The nanobody covered a largely hydrophobic surface of a bacterial polyhydroxyalkanoic acid synthase, formed mainly by two helices and neighbouring loops and edged with charged residues. Every structure and binding outcome described here was predicted by computation, not measured.

Target sequence: MSEPVTVDIPHKLGKAEARRRVEQGFGKLADFIPGGSVTQHAWTGDSLSFTVEGMGQRIAARLDIAEDKVHAVVDLPPFLALFADKIRGKLAKEGPRLLE

Starting nanobody: EVQLVESGGGLVQPGGSLRLSCAASGFTFEEVPMSWVRQAPGKGLEWVATISEDGSRADYVDSVKGRFTISRDNAKKSLYLQMNSLRAEDTAVYYCAAFVWDENGPFRRRLYRGQGTLVTVSS

Folding the sequences together gives this model.
């Protein structure tokens, strides 16, 4: 099976504020699939798990909120598997936009 | 201007074969991974297959694995889909597609596609 893409997104917001901003911003990740939408999400403690669906494909992702970072784990479907390194780079560069 | 023009669709019986072609222009074709997507009547777009820039890797949706083969000819700026052992559920408009990063969104991918070519699989 393919390895998930993982990225750390540093912040200085503290856990409570970072968690709040992640809840407001995580849906932007649906844009990885044109026409994609979040079909489910759930918090377990300080971890947000969610699913994006589109084009017959599903992305499963988790965002773990810590005091000084958000740890993102994204399982890419076959549709995006060839783009894993590009997606990792994009998340590393643009990941802070989730906390704005 | 990006142009993608699909051809090769038609009516075929179950078990039959078709080969789709796509002529590309208006961008550096060999630097872009290319895909086939399809839309069955009354349904949304479904991803079918993707091939890497140099053609060395390809991935397929599970329902077509072993039956469909994606290929490309970068010298001719062309993309192909060989479809064998066709089934009624393969009936759809097939689109040649490129997915690119959109400069206006941090995570946004934009889809470029042609007008499509209709494949009908019917007894």
């Amino acid at each position: 099976m393919s390895e998930p893409v993982t990225v750390d997104i540093p912040h200085k917001l503290g856990k409570a504020e970072a968690r709040r901003r992640v809840e407001q911003g995580f849906g932007k990740l649906a844009d990885f699939i044109p026409g994609g939408s979040v079909t489910q999400h759930a918090w377990t403690g300080d971890s947000l798990s969610f699913t994006v669906e589109g084009m017959g494909q599903r992305i499963a992702a988790r965002l773990d909120i810590a005091e000084d970072k958000v740890h993102a784990v994204v399982d890419l479907p076959p549709f995006l598997a060839l783009f894993a390194d590009k997606i990792r780079g994009k998340l590393a560069k643009e990941g802070p936009r989730l906390l704005e | 201007e990006v142009q993608l023009v699909e051809s090769g669709g038609g009516l075929v019986q179950p078990g039959g074969s078709l080969r789709l072609s796509c002529a590309a222009s208006g961008f550096t074709f060999e630097e872009v991974p290319m895909s086939w997507v399809r839309q069955a009547p009354g349904k949304g777009l479904e991803w079918v297959a993707t091939i890497s820039e140099d053609g060395s890797r390809a991935d397929y949706v599970d329902s077509v694995k072993g039956r469909f083969t994606i290929s490309r000819d970068n010298a001719k700026k062309s993309l192909y889909l060989q479809m064998n052992s066709l089934r009624a559920e393969d009936t759809a408009v097939y689109y040649c597609a490129a997915f690119v990063w959109d400069e206006n969104g941090p995570f946004r991918r934009r889809l470029y596609r042609g007008q499509g070519t209709l494949v009908t699989v019917s007894s």

Residues are numbered sequentially along each chain, not by an antibody scheme. Each variant was built from the current lead and compared with it, and its replacements were carried forward only where stated.

## Variant 1: D59Y/R109L

In the nanobody's CDR2, D59 grazed target P78, A81 and L82. In CDR3, R109 hydrogen-bonded to target D31, backbone to backbone, and touched F32, P34 and F83. The pair gave a predicted gain and became the current lead. Y59 packed against the residues aspartate had grazed, a mostly nonpolar patch that probably suits a ring better than a charge. L109 made only a backbone bond to target F32.

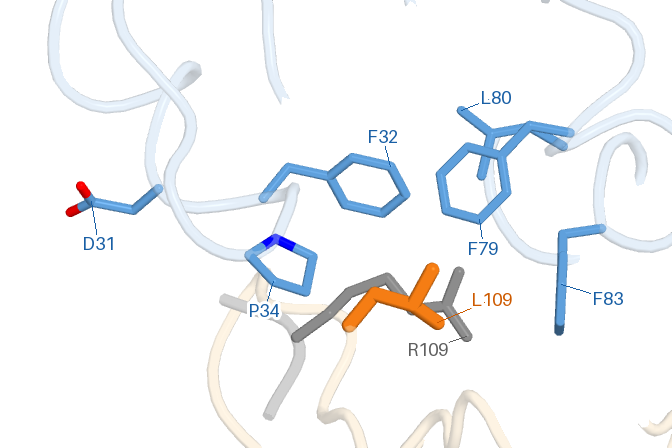
R109L beside target D31, F32 and P34, with the old side chain gray, the new one orange and target residues blue. Dashes in these pictures mark polar contacts in a single prediction; some don't hold up in repeat predictions, and the text doesn't count them.

## Variant 2: R57S/L109F

R57 in CDR2 rested on target L82, and L109 bonded to the target F32 backbone. Predicted binding was essentially unchanged. F109 added packing against target F32, L80, F83 and I87 while S57 lost contact, so the effects may have cancelled.

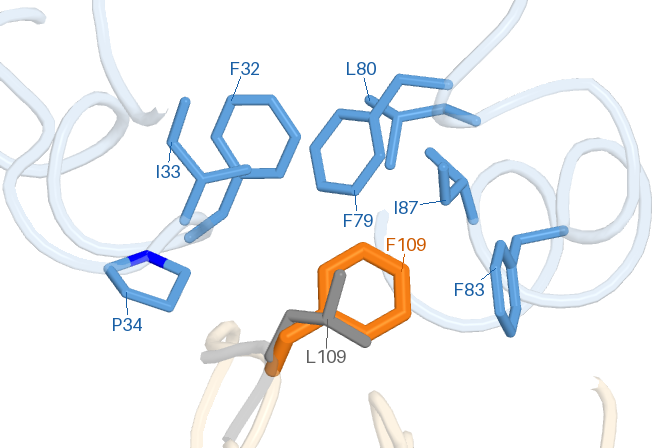
L109F among target F32, L80, F83 and I87.

## Variant 3: Y59V/R108W

Y59 covered target P78, A81 and L82, while R108 in CDR3 brushed target D31 and F32. This variant underperformed in silico. W108 packed against both neighbours, but V59 scarcely reached target P78 and L109 lost its backbone bond. Valine was probably too short for the patch.

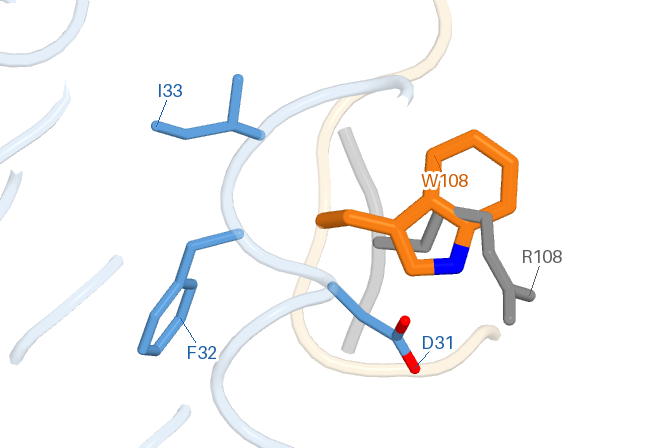
R108W near target D31 and F32.

## Variant 4: F99M/L109T

F99 in CDR3 contacted target P34, M55, F79 and F83, and L109 bonded to target F32. The result was neither a predicted gain nor a loss. M99 exchanged target M55 for L80, and T109 hydrogen-bonded to the backbone of target D31 and F32. Methionine plausibly preserved enough hydrophobic packing.

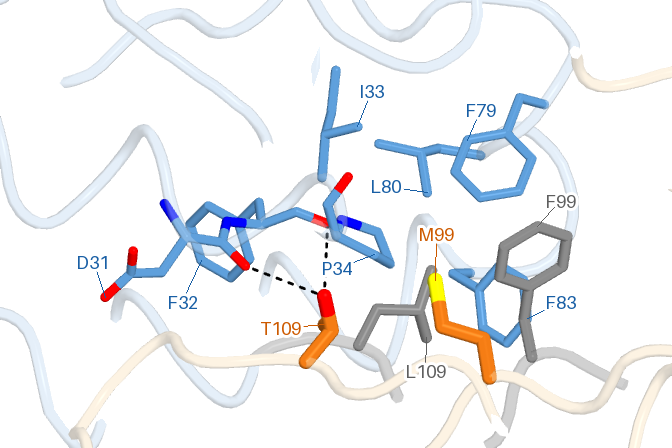
F99M/L109T with target D31, F32, P34 and F79.

## Variant 5: F99W/W101E

F99 touched target P34, M55, F79 and F83; W101, also in CDR3, lay against target F32, K86, I87 and K90. The replacements were predicted to weaken binding. W99 kept the same partners, whereas E101 retained only target K90, through a salt bridge that may not have repaid the lost packing.

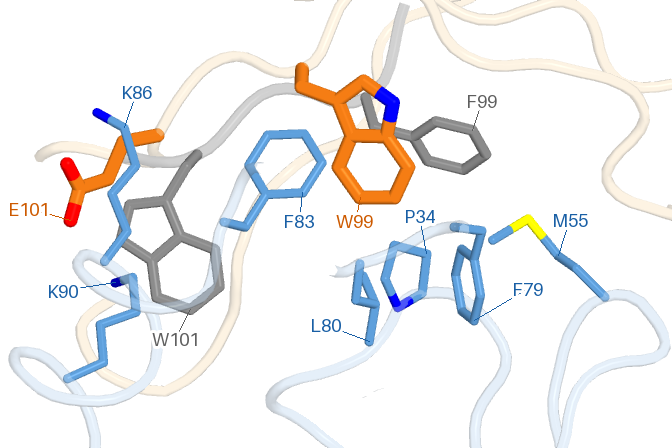
F99W/W101E with target M55, F79, K86 and K90.

## Variant 6: V32Y/W101F

The nanobody's V32, in CDR1, had no stable target contact, while W101 met target F32, K86, I87 and K90. The variant was a better predicted binder and became the current lead. F101 kept those partners, Y32 stayed off the target, and L109 reached target F79. The smaller ring may have fitted better between the helices, although an indirect contribution from Y32 remained possible.

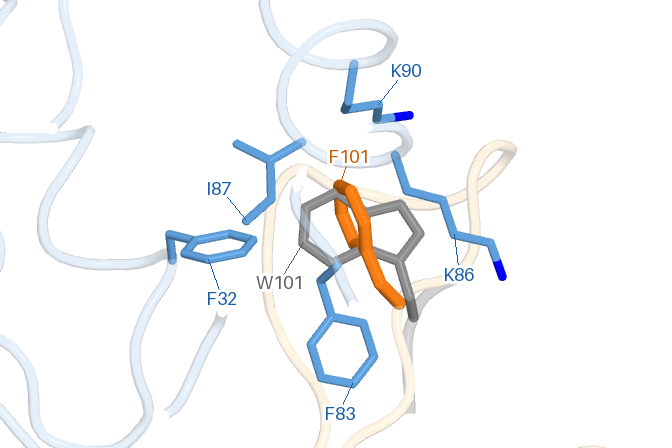
W101F among target F32, K86, I87 and K90.

## Variant 7: F101E/E103W

F101 touched target F32, K86, I87 and K90, and the backbone of E103 in CDR3 hydrogen-bonded to that lysine. The variant roughly matched the current lead in silico. E101 kept target F32 and formed a salt bridge with K90, while W103 lay along target G89, K90 and K93. The added tryptophan may have offset the missing phenylalanine.

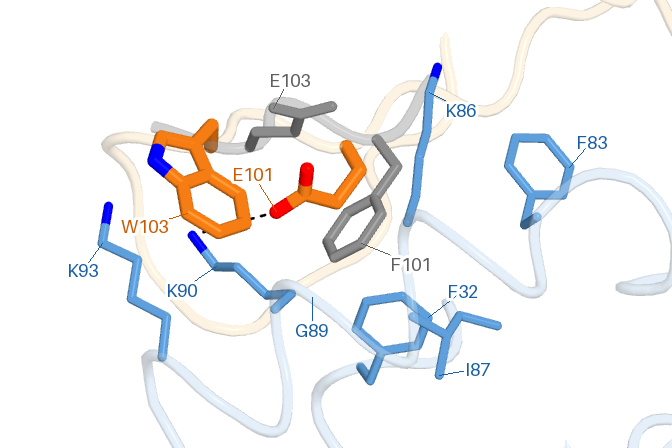
F101E/E103W with target F32, G89, K90 and K93.

## Variant 8: Y59D/L111I

Y59 sat against target P78, A81 and L82, and L111 in CDR3 skimmed target P34 and M55. A predicted loss followed. I111 settled onto target P34, but D59 only grazed its patch, again suggesting that a small charged side chain suits that surface poorly.

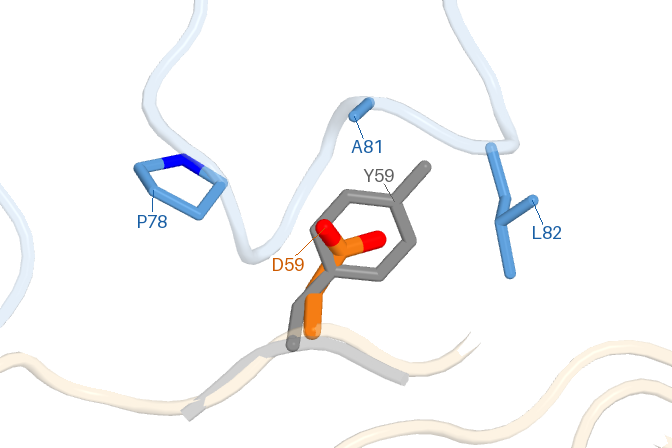
Y59D beside target P78, A81 and L82.

## Variant 9: P33D/F99V

P33 in CDR1 touched target L82, and F99 spanned target M55, F79 and F83. This was a poorer predicted binder. V99 retained only target F83, and D33 lay against target L82 and F83. Either reduced packing or a charge beside nonpolar residues could have been responsible.

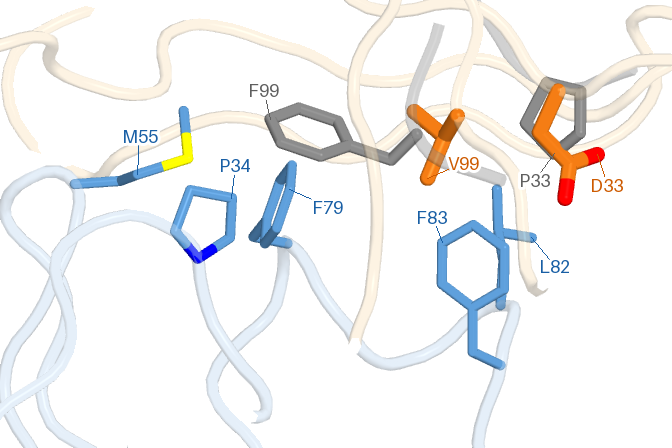
P33D/F99V with target M55, F79, L82 and F83.

## Variant 10: Y59W/R108W

Y59 contacted target P78, A81 and L82, while R108 lightly touched target D31 and F32. The predicted loss was large. W59 no longer packed against target A81, W108 remained marginal, and F107 and L109 lost target K90 and F79, respectively. The bulky rings may have shifted the interface, but these modest changes did not explain the size of the loss.

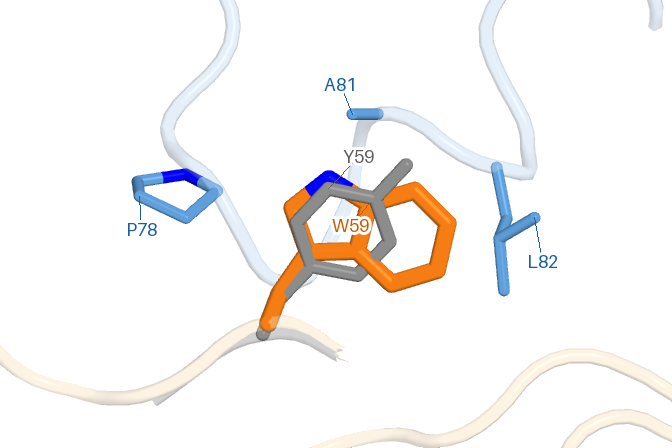
Y59W beside target P78, A81 and L82.

## Variant 11: G105K/L111M

The backbone of G105 in CDR3 hydrogen-bonded to target K90, and L111 skimmed target P34 and M55. The pair was predicted to strengthen binding, and the variant became the current lead. K105 made no stable contact, but M111 and F99 both engaged target P34, and P106 met target E94 and R97. Flexible methionine may have fitted better, or losing glycine may have reshaped the loop.

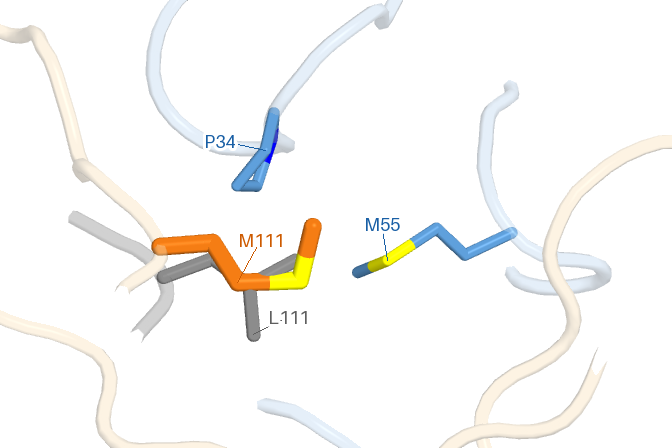
L111M near target P34 and M55.

## Variant 12: F107K/M111L

F107 in CDR3 nestled among K28, L29, F32, L91, E94 and L98 of the target helices, and M111 touched target P34. The variant underperformed severely in silico. K107 made only a backbone bond to target F32, L111 was again marginal, and P106 lost its helix contacts. Removing the ring from a leucine-lined pocket was the likeliest cause.

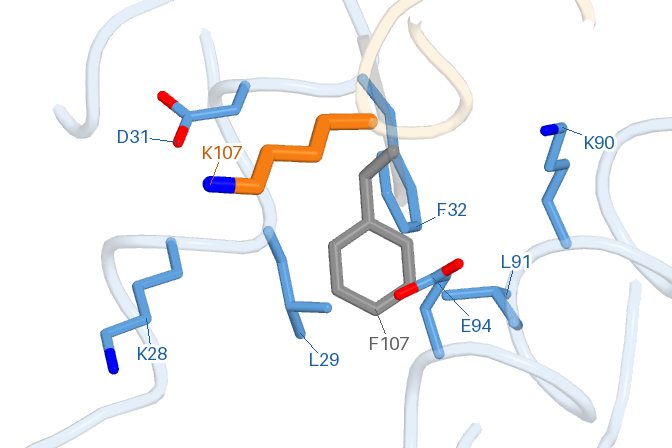
F107K among target K28, L29, F32, L91 and E94.

## Variant 13: F99S/D102Q

F99 lay against target P34, M55 and F79, while D102 in CDR3 brushed target K90. Predicted binding held about level. S99 and Q102 made only glancing contacts, but L109 reached target F83 and M111 reached target M55, perhaps compensating for the ring.

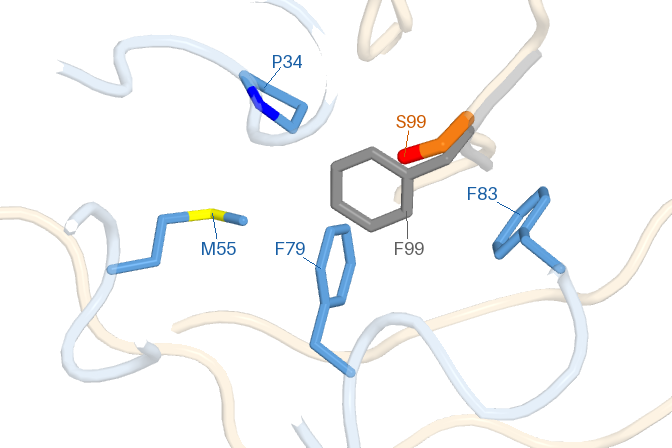
F99S with target P34, M55, F79 and F83.

## Variant 14: I51R/F99V

I51 in CDR2 grazed target L82, and F99 contacted target P34, M55 and F79. The outcome was a predicted loss. R51 stayed marginal, and V99 touched target F79 and F83. Since serine had been tolerated, valine's branched shape or arginine at a normally inward-facing position was a likelier cause than smaller size.

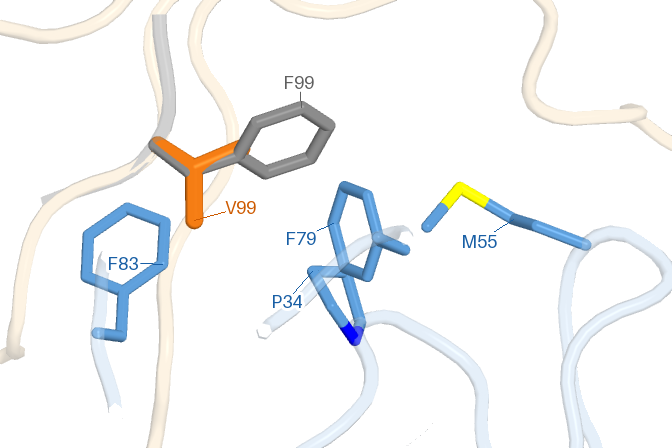
F99V with target P34, M55, F79 and F83.

## Variant 15: R57F/R108K

R57 rested on target L82, and R108 on target D31. No appreciable change in binding was predicted. K108 preserved both the contact and the positive charge beside the aspartate. F57 only brushed target L82, suggesting that this contact mattered little.

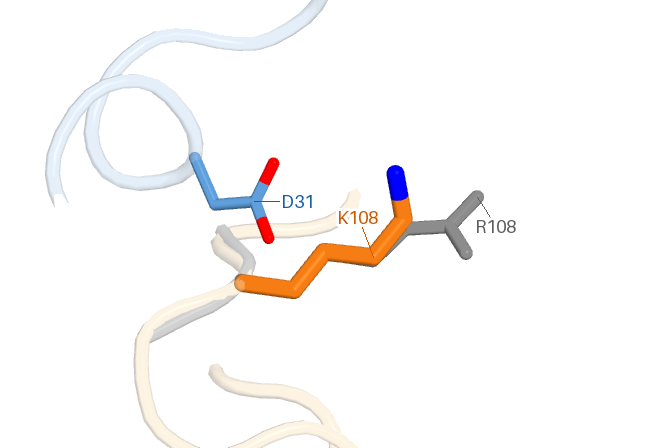
R108K beside target D31.

## Variant 16: F99T/D102R

F99 met target P34, M55 and F79, and D102 skimmed target K90. This was a much poorer predicted binder. T99 touched only target F83, L109 lost target F79, and R102 remained peripheral. Threonine branches like valine and may have fitted badly, while arginine may have been repelled by target K90.

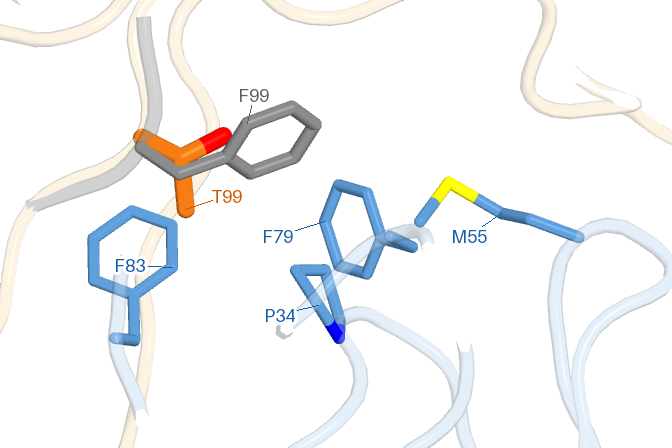
F99T with target P34, M55, F79 and F83.

## Variant 17: F101W/L109F

F101 contacted target F32, K86, I87 and K90; L109 bonded to the target D31 backbone and touched F32, P34 and F79. The larger side chains were predicted to weaken binding. F109 added target L80 and F83, while W101 lost target K86. Because F109 had been tolerated earlier, reversal of W101F was the more plausible cause.

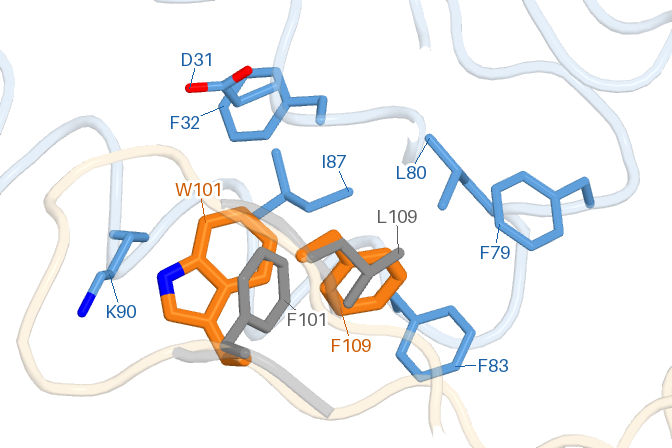
F101W/L109F with target F32, L80, F83 and I87.

## Variant 18: Y59D/L109Q

Y59 covered target A81 and L82, and L109 engaged target D31, F32, P34 and F79. The variant underperformed in silico. D59 made only faint contacts. Q109 hydrogen-bonded to the target backbone but stopped packing against F32 and F79. Polar groups probably substituted poorly for the combined hydrophobic contact.

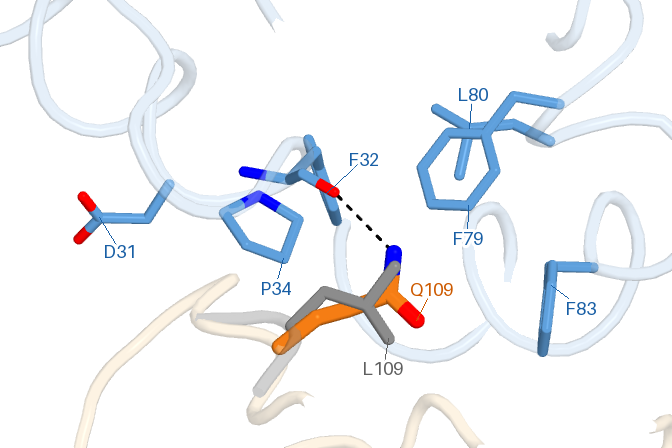
L109Q with target D31, F32, P34 and F79.

## Variant 19: L109K/M111E

L109 engaged target D31, F32, P34 and F79, sharing P34 with M111. A large predicted loss resulted. K109 hydrogen-bonded to the target D31 backbone and touched I33 and P34, but lost F32 and F79; E111 stayed on target P34. Placing charges against this nonpolar surface probably carried a desolvation cost.

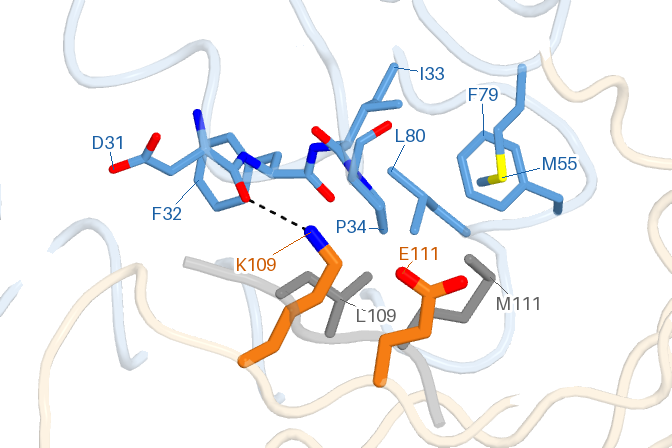
L109K/M111E with target D31, F32, P34 and F79.

## The final design and what the target favors

Variant 11 was the best overall. It carried V32Y/D59Y/W101F/G105K/R109L/L111M and was a far better predicted binder than the starting nanobody.

Final sequence: EVQLVESGGGLVQPGGSLRLSCAASGFTFEEYPMSWVRQAPGKGLEWVATISEDGSRAYYVDSVKGRFTISRDNAKKSLYLQMNSLRAEDTAVYYCAAFVFDENKPFRLRMYRGQGTLVTVSS

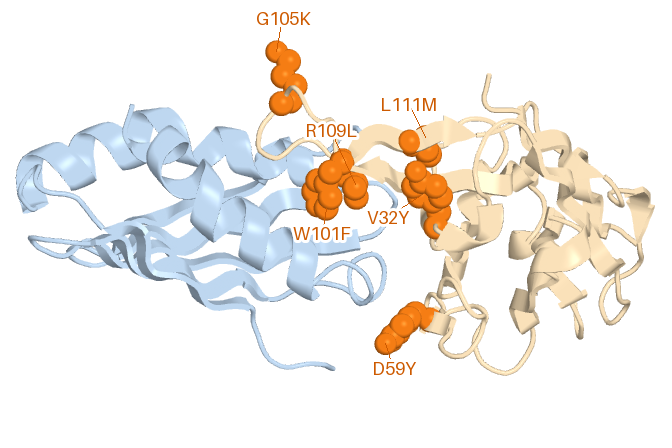
The final complex, with the target pale blue, the nanobody pale orange and side chains differing from the start as orange spheres.

The predictions favored well-fitted hydrophobic side chains over sheer bulk, although paired replacements left individual contributions inferred. On the target helices, they favored nanobody F107 in the pocket lined by L29, F32, L91 and L98, and nanobody F101 against F32, I87 and K90. On the target loops, they favored tyrosine at nanobody position 59, over A81 and L82, and uncharged residues such as leucine at 109 and methionine at 111, around P34. Framework W47, never varied, bonded to the target M55 backbone and packed against Q57, P78 and F79. Nanobody position 99 accepted phenylalanine, methionine or serine, and position 57 was permissive.

The predictions argued against lysine at nanobody position 107, charges at both 109 and 111, valine or threonine at 99, tryptophan at 108, and aspartate, valine or tryptophan at 59.